How does an antibody grip a surface where greasy side chains, charged groups and bare backbone lie side by side? Each calls for a different partner, and a loop must supply them all in the right order. That was the problem posed by this GyrI-like small molecule binding domain-containing protein from Streptomyces.

The target sequence: MRYRIVEKEEFRVVGRKARVPLVHEGGNPAIAGFVRGIGPETLGRITALSDQGPAGIVGVSDRLDPSRAEGTELDYHHGVVTCAEAPEDMDVLAVPAGI

The starting antibody Fv: VH: QVQLVQSGAEVKKPGSSVKVSCKASGGSIFKHPLGWVRQAPGQGLEWVGSVDHMIDEANYARKFQGRVTITADKSSNIAYMELTSLRFEDTAVYYCARGMVLEFGDIIIHGYTDMDVWGQGTTVTVSS VL: QSALTQPPSASGSPGQSVTISCTGTYNDSKYGKFVSWYQQHAGKVPKLMIFENNRRLSGVPDRFSGSKSGNTASLTVSGLQAEDEADYYCSSYDIKDQEIVFGGGTKLTVL

Here is the predicted structure of the unmutated complex.
């Protein structure tokens, strides 16, 4: 099933990222381990940057293999949508405007 | 397309527990955050808790902390909400609902808290 | 209890416009900043109509519009039709407490 596509202005996601395998069935242990490794202090710093929609922490998948086959890699971002300047120890993803 | 089908109505005594199931068809419950919302008779909507099953993170409303557990079974594609130490005021319809996942070109955003697909609801009556 | 306040009822005649308010009680931006609207017909499940203040889901008629000014979000239903008679709930996410919050609901009656 395709995800819904809705109109939204260009925005940035600021947080931490990891290259992880795509998993079709069940949870993603690599993502879960990555998120758990961020730690509560850094997670709090990321959360405090949230100032745009959607509010709070989001997960963002980027750079998926076009095949979307099991085990192919993607960038997973654990972060917030924000206009704030990103700290040096954080990763930034620019998301182009969509319909 | 994706549908959420919940288990049938339950009548429970105070102090007991209830476990409501939510089965997804047409898609995996691990692709979207899953929320649980209840509605007491004649009342409004009240959020109980949510789980992002992709990353195994749960958040529960403080009102229910310690009494609610949300789980999922990969092999059956069924999620569960268990509410313990039932009280009369827990009488309500309990909905499971799926969080939005939005696509922006080749970028996919998970973790929207807005719920776009709802189960039919499960009536839980707490009665002596 | 809800930190989002809605009027308990609203009404209008067919063809008119009705606006339903949703006001946060907090004076910071941790929630109430981005508001969603759900419609629930009697005996039916809730349906998401609008998210992020003013973004309509696919299939929602454009006579439903959302806006937000300060701590108050508004749902406006223009060209009111009989089938718009329903309960309407605003919702927002409390970032600090990591909770989804619903307003108390507004019963919209079409006269």
């Amino acid at each position: 099933m395709r995800y819904r596509i809705v109109e939204k202005e260009e925005f940035r996601v600021v947080g931490r990222k990891a290259r992880v395998p795509l998993v079709h069935e069940g949870g993603n242990p690599a993502i879960a381990g990555f998120v758990r490794g961020i730690g509560p202090e850094t997670l709090g710093r990321i959360t405090a940057l949230s100032d745009q929609g959607p509010a709070g922490i989001v997960g963002v998948s980027d750079r998926l293999d076009p095949s979307r086959a099991e085990g192919t890699e993607l960038d997973y971002h654990h972060g917030v949508v924000t206009c704030a300047e990103a700290p040096e120890d954080m990763d930034v993803l620019a998301v182009p405007a969509g319909i | 397309q994706v549908q959420l089908v919940q288990s049938g109505a339950e009548v429970k005594k105070p102090g007991s527990s209830v476990k409501v199931s939510c089965k997804a068809s047409g898609g995996s419950i691990f692709k979207h955050p899953l929320g649980w919302v209840r509605q007491a008779p004649g009342q409004g909507l009240e959020w109980v808790g949510s789980v992002d099953h992709m990353i195994d993170e749960a958040n529960y409303a403080r009102k229910f902390q310690g009494r609610v557990t949300i789980t999922a079974d990969k092999s059956s594609n069924i999620a569960y909400m268990e509410l313990t130490s039932l009280r009369f005021e827990d009488t309500a319809v309990y909905y499971c609902a799926r969080g939005m996942v939005l696509e922006f070109g080749d970028i996919i955003i998970h973790g929207y808290t807005d719920m776009d697909v709802w189960g039919q609801g499960t009536t839980v009556t707490v009665s002596s | 209890q809800s930190a989002l306040t809605q009027p308990p009822s609203a009404s209008g005649s067919p063809g008119q416009s009705v606006t339903i308010s949703c006001t946060g009680t907090y004076n910071d931006s941790k929630y109430g900043k981005f508001v969603s609207w759900y419609q629930q017909h009697a005996g039916k499940v809730p349906k998401l109509m609008i998210f992020e203040n003013n973004r309509r889901l696919s299939g929602v008629p454009d006579r439903f519009s959302g806006s937000k000014s300060g701590n108050t979000a508004s749902l406006t239903v223009s060209g009111l039709q009989a089938e718009d008679e329903a309960d309407y709930y605003c919702s927002s996410y409390d970032i600090k407490d990591q909770e989804i919050v619903f307003g108390g609901g507004t019963k919209l009656t079409v006269l």

Nothing here was measured: structures were computed, and each swap's effect was inferred from the predicted interface. Numbering runs sequentially along each chain, and antibody residues are marked heavy or light.

## Step 1: heavy 104

We began in CDR-H3 with heavy F104->V, replacing a ring that lay against target K8, F11, V95 and G98. The variant gained predicted strength over the starting design and became the running best. Valine kept only target V95, so perhaps a compact side chain let the loop settle more comfortably.

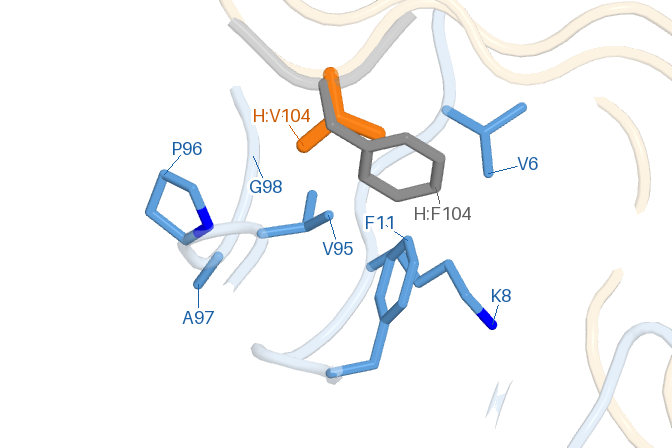
Heavy F104->V, with the old side chain gray, the new one orange, and target residues including K8, F11 and V95 blue. The close-ups each come from a single predicted structure, whose polar contacts are dashed; the text goes by what most predictions agree on, which may be fewer bonds.

## Step 2: heavy 107

Heavy I107->L changed a CDR-H3 residue resting on target D62 and V95. What followed for predicted binding was severe impairment. Leucine held both contacts and added target V60, so contacts alone did not explain the loss. Isoleucine branches next to the backbone, which may have suited an extended loop.

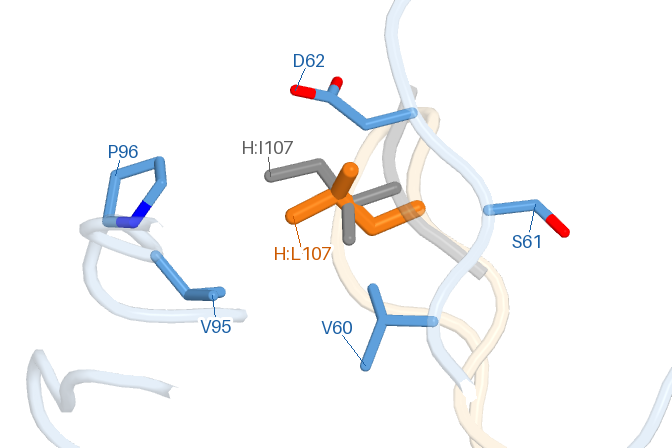
Heavy I107->L beside target V60, D62 and V95.

## Step 3: heavy 55

In CDR-H2, heavy I55->L altered a contact with target I31. The likely effect was that modelled binding got neither stronger nor weaker. Leucine only grazed target I57, V58, G59, Y76 and H78, and heavy M54 lost its backbone bond to target N28, suggesting that this edge could rearrange cheaply. Isoleucine stayed.

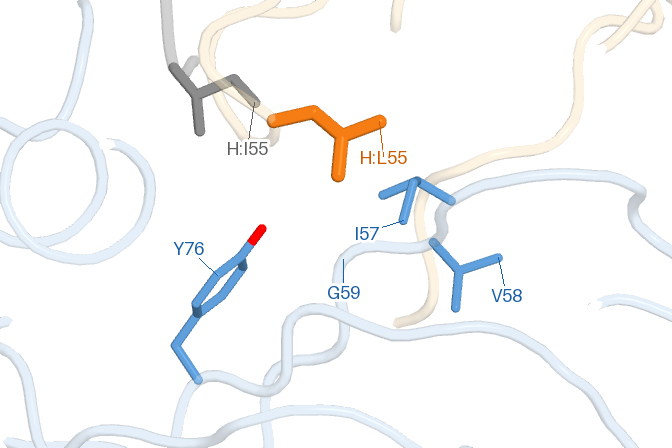
Heavy I55->L near target I57, V58, G59 and Y76, with the old binder overlaid on the new pose.

## Step 4: light 95

Light I95->V shortened a CDR-L3 side chain lying on target A55 and G56. Per the model, recognition probably remained intact. Valine reached the same residues, so the extra carbon seemed dispensable, but the swap was not kept.

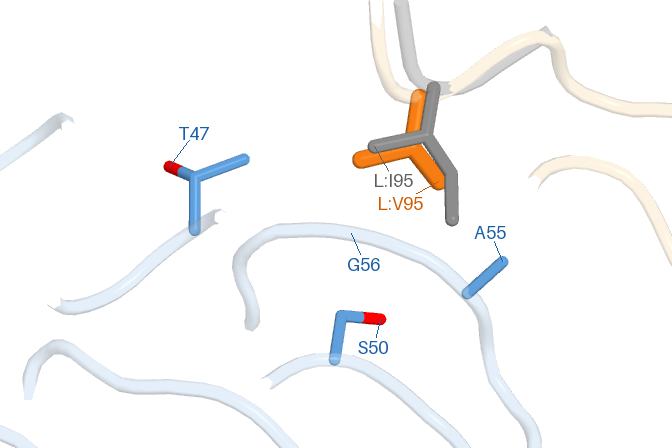
Light I95->V beside target A55 and G56.

## Step 5: heavy 108

Heavy I108->S replaced a CDR-H3 residue that touched target Y3 and made a backbone hydrogen bond with target S61. The prediction was a less potent binder than the running best. Serine preserved the bond but lost the tyrosine contact, so nonpolar bulk probably mattered here.

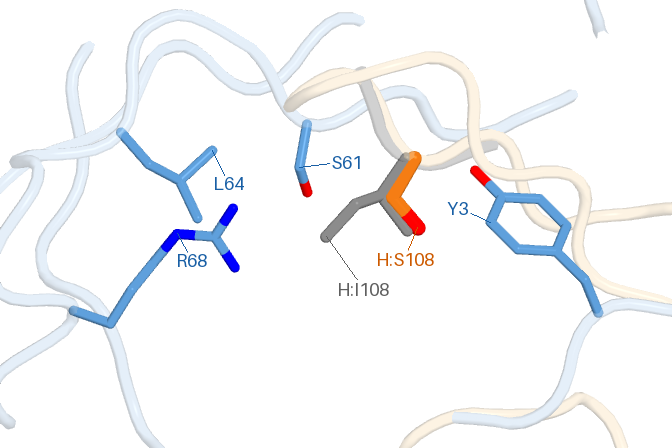
Heavy I108->S near target Y3 and S61.

## Step 6: heavy 110

Heavy H110->R changed a CDR-H3 residue that lay on target G59 and bonded to it, backbone to backbone. Introducing it raised predicted binding, giving a new running best. The bond persisted, and arginine formed no salt bridge. The benefit may have been indirect, since heavy F30, M54 and I55 picked up target G27, Y76 and A32, respectively.

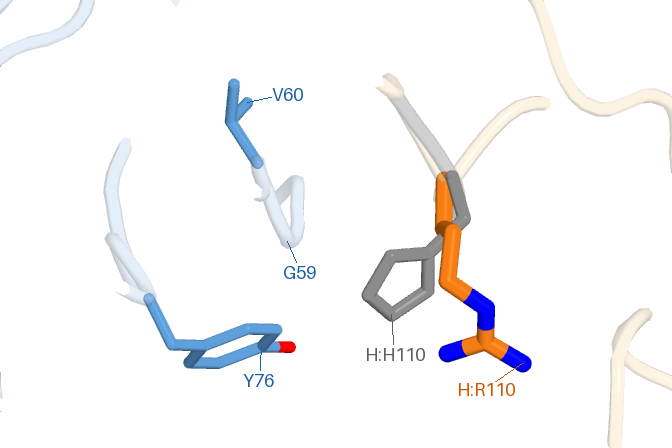
Heavy H110->R near target G59, V60 and Y76.

## Step 7: heavy 54

Heavy M54->I altered a CDR-H2 residue touching target I31 and Y76, with a backbone bond to target N28. The variant kept the predicted strength of the running best without displacing it. Isoleucine gave up only the tyrosine among these partners, which suggested that contact was optional.

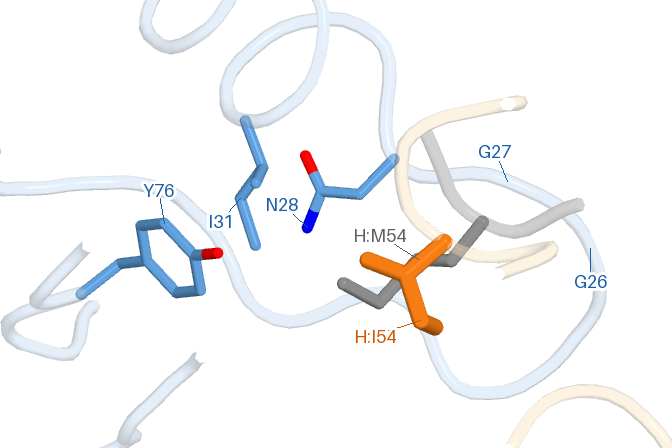
Heavy M54->I near target N28, I31 and Y76.

## Step 8: heavy 109

Back in CDR-H3, heavy I109->T put a hydroxyl where isoleucine had met target F11 and V60. Modelled binding was impaired. Threonine held the valine but lost the phenylalanine, and was probably too short and polar for this hydrophobic patch.

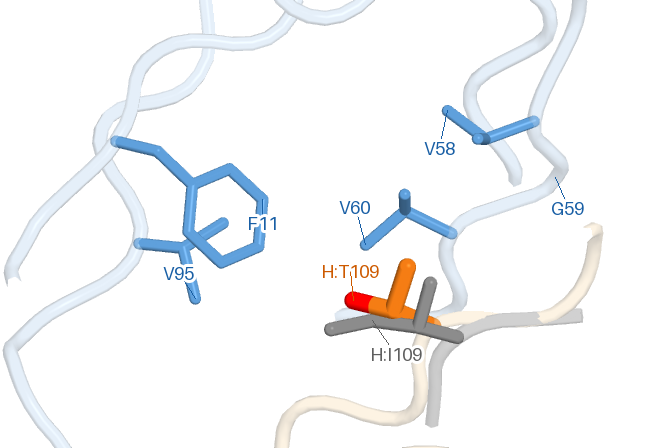
Heavy I109->T beside target F11, V58 and V60.

## Step 9: heavy 110

Heavy R110->G removed the side chain from the residue bonded to the backbone of target G59. The likely effect was that predicted binding got much weaker. The bond survived, while heavy M54 lost target Y76. Glycine's flexibility may have made the loop costlier to hold in place.

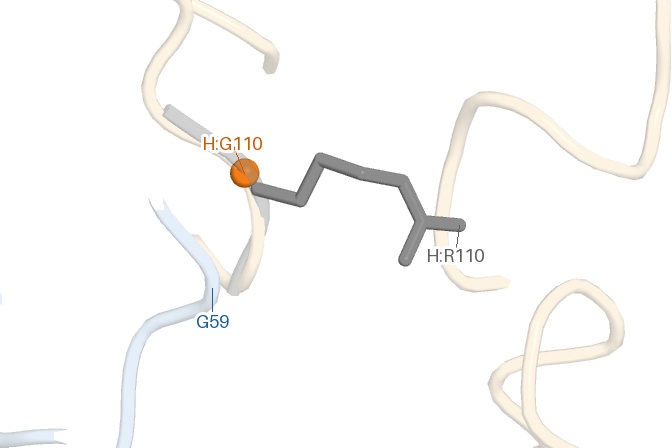
Heavy R110->G opposite target G59.

## Step 10: heavy 102

Heavy L102->Y changed a CDR-H3 residue with no consistent target partner. Per the model, it probably enhanced recognition, and it joined the running best. Tyrosine lay against target R4 and V6, plausibly offering its broad ring to their aliphatic portions. The pose also shifted: heavy E57 gained a hydrogen bond to target H78, while heavy M54 left target I31 and Y76. The ring's own contacts may therefore have been only part of the reason.

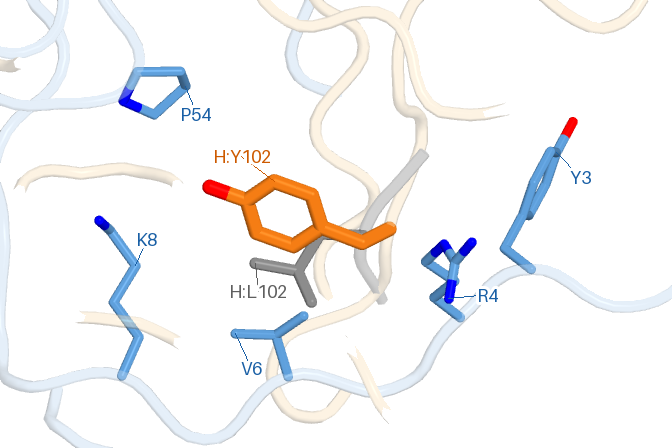
Heavy L102->Y near target Y3, R4 and V6.

## Step 11: heavy 110

Heavy R110->V replaced the arginine, which now both touched target G59 and bonded to its backbone. The variant was expected to bind less potently than the running best. Valine kept both interactions, leaving the loss unexplained by contacts. Since arginine had also outdone histidine and glycine, its length or charge may have helped.

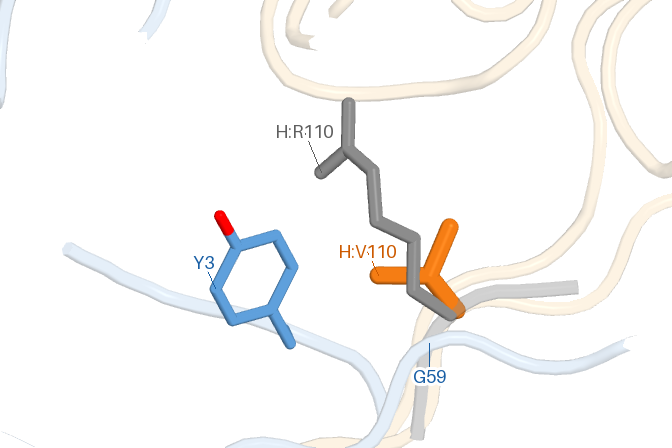
Heavy R110->V near target Y3 and G59.

## Step 12: heavy 57

Heavy E57->D shortened the CDR-H2 side chain hydrogen-bonded to target H78. Introducing it left predicted binding intact. Aspartate scarcely reached the histidine, so that bond was probably worth little. Glutamate remained.

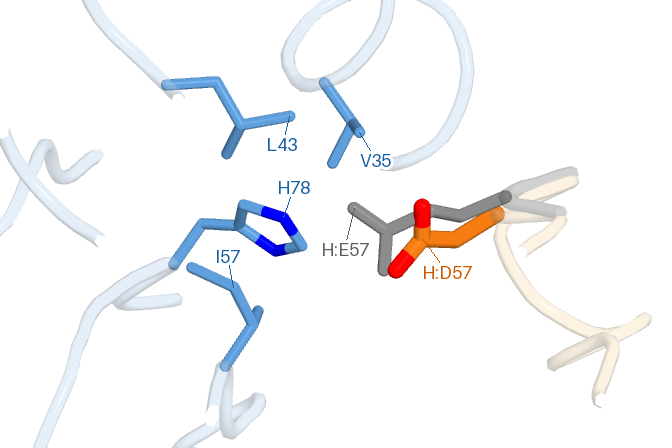
Heavy E57->D near target V35 and H78.

## Step 13: heavy 104

Heavy V104->F restored the original ring where valine now touched target K8, F11 and G98. The variant lost predicted strength against the running best. Phenylalanine added target V95 and A97, but neighbouring heavy G105 lost its backbone bond to target I99. As in the first step, the smaller residue was favored, perhaps because the ring crowded the loop.

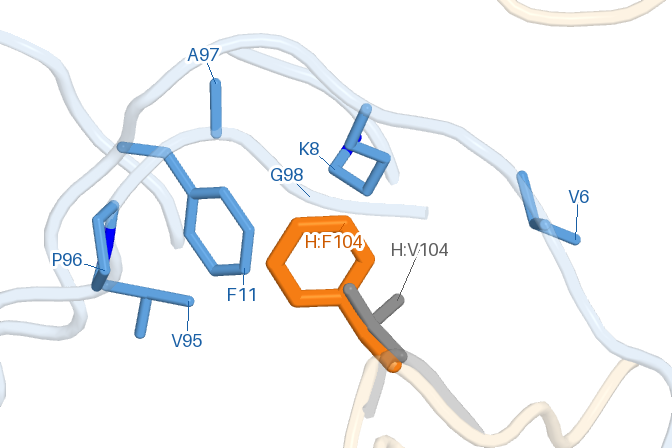
Heavy V104->F among target K8, F11, V95, A97 and G98.

## Step 14: heavy 30

In CDR-H1, heavy F30->Y added a hydroxyl to a ring lying over target G26 and G27. The model showed no net effect on binding. Tyrosine covered the same glycines, its hydroxyl apparently contributing nothing, and phenylalanine stayed.

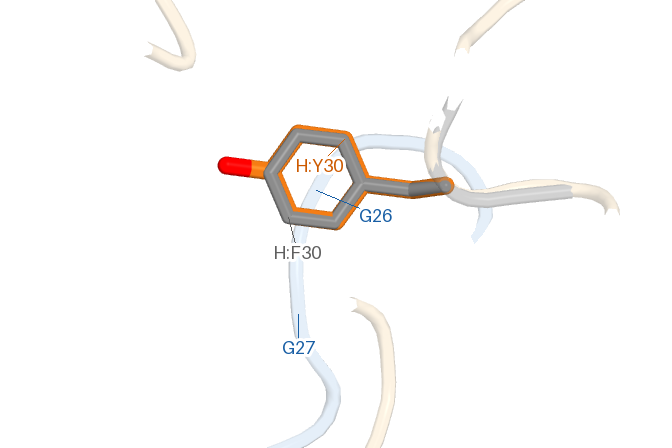
Heavy F30->Y over target G26 and G27.

## Step 15: heavy 106

Heavy D106->G removed a CDR-H3 carboxylate that only brushed target S61, L64 and R68. Predicted binding became neither stronger nor weaker. Glycine hydrogen-bonded to that arginine through its backbone, suggesting the acid was not essential. The running best was unchanged.

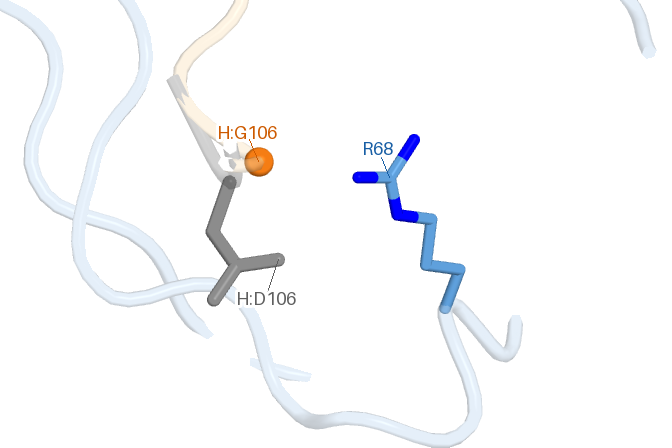
Heavy D106->G near target R68.

## Step 16: light 57

Light L57->G stripped a CDR-L2 side chain resting on target R4. Per the model, recognition probably stayed intact. Glycine hardly touched the arginine, and heavy D116 lost its salt bridge to it, though new contacts such as heavy I108 with target L64 may have compensated. The swap was not kept.

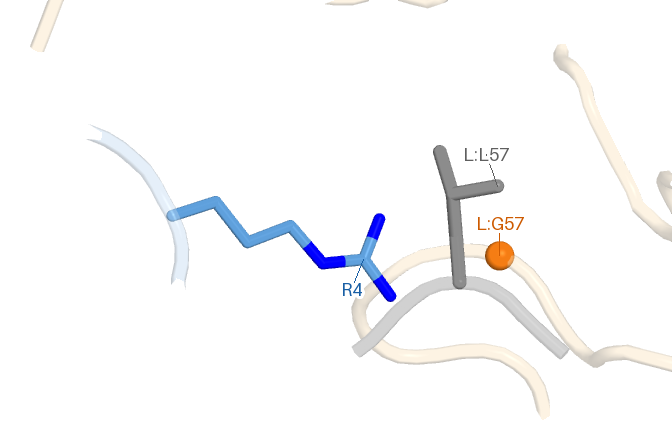
Light L57->G beside target R4.

## What the target wants

The best design overall carried heavy L102->Y + F104->V + H110->R. It was predicted to bind far better than the start, with a confidently modelled interface.

Its sequence: VH: QVQLVQSGAEVKKPGSSVKVSCKASGGSIFKHPLGWVRQAPGQGLEWVGSVDHMIDEANYARKFQGRVTITADKSSNIAYMELTSLRFEDTAVYYCARGMVYEVGDIIIRGYTDMDVWGQGTTVTVSS VL: QSALTQPPSASGSPGQSVTISCTGTYNDSKYGKFVSWYQQHAGKVPKLMIFENNRRLSGVPDRFSGSKSGNTASLTVSGLQAEDEADYYCSSYDIKDQEIVFGGGTKLTVL

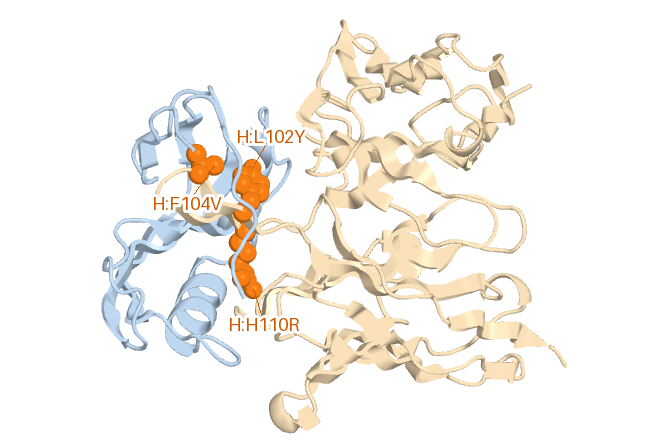
The final complex, with the target pale blue, the binder pale orange, and side chains that differ from the start as orange spheres.

The predictions favored an interface carried by CDR-H3, with backbone bonds from heavy E103, G105, I108 and R110 to target R4 and V6, I99, S61 and G59, respectively. Around that scaffold, they favored tyrosine at heavy 102 against target R4 and V6, a compact valine at heavy 104 beside target F11, and arginine at heavy 110. Isoleucine was preferred at heavy 107, 108 and 109, facing target V95, Y3 and the F11 and V60 patch in turn.

The swaps to avoid, by these predictions, were leucine at heavy 107, small polar residues at heavy 108 or 109, phenylalanine at heavy 104, and glycine or valine at heavy 110. Heavy 30, 54, 55, 57 and 106 and light 57 and 95 each tolerated the one swap tried. Throughout, side-chain fit in CDR-H3 appeared to matter more than simply touching more of the target.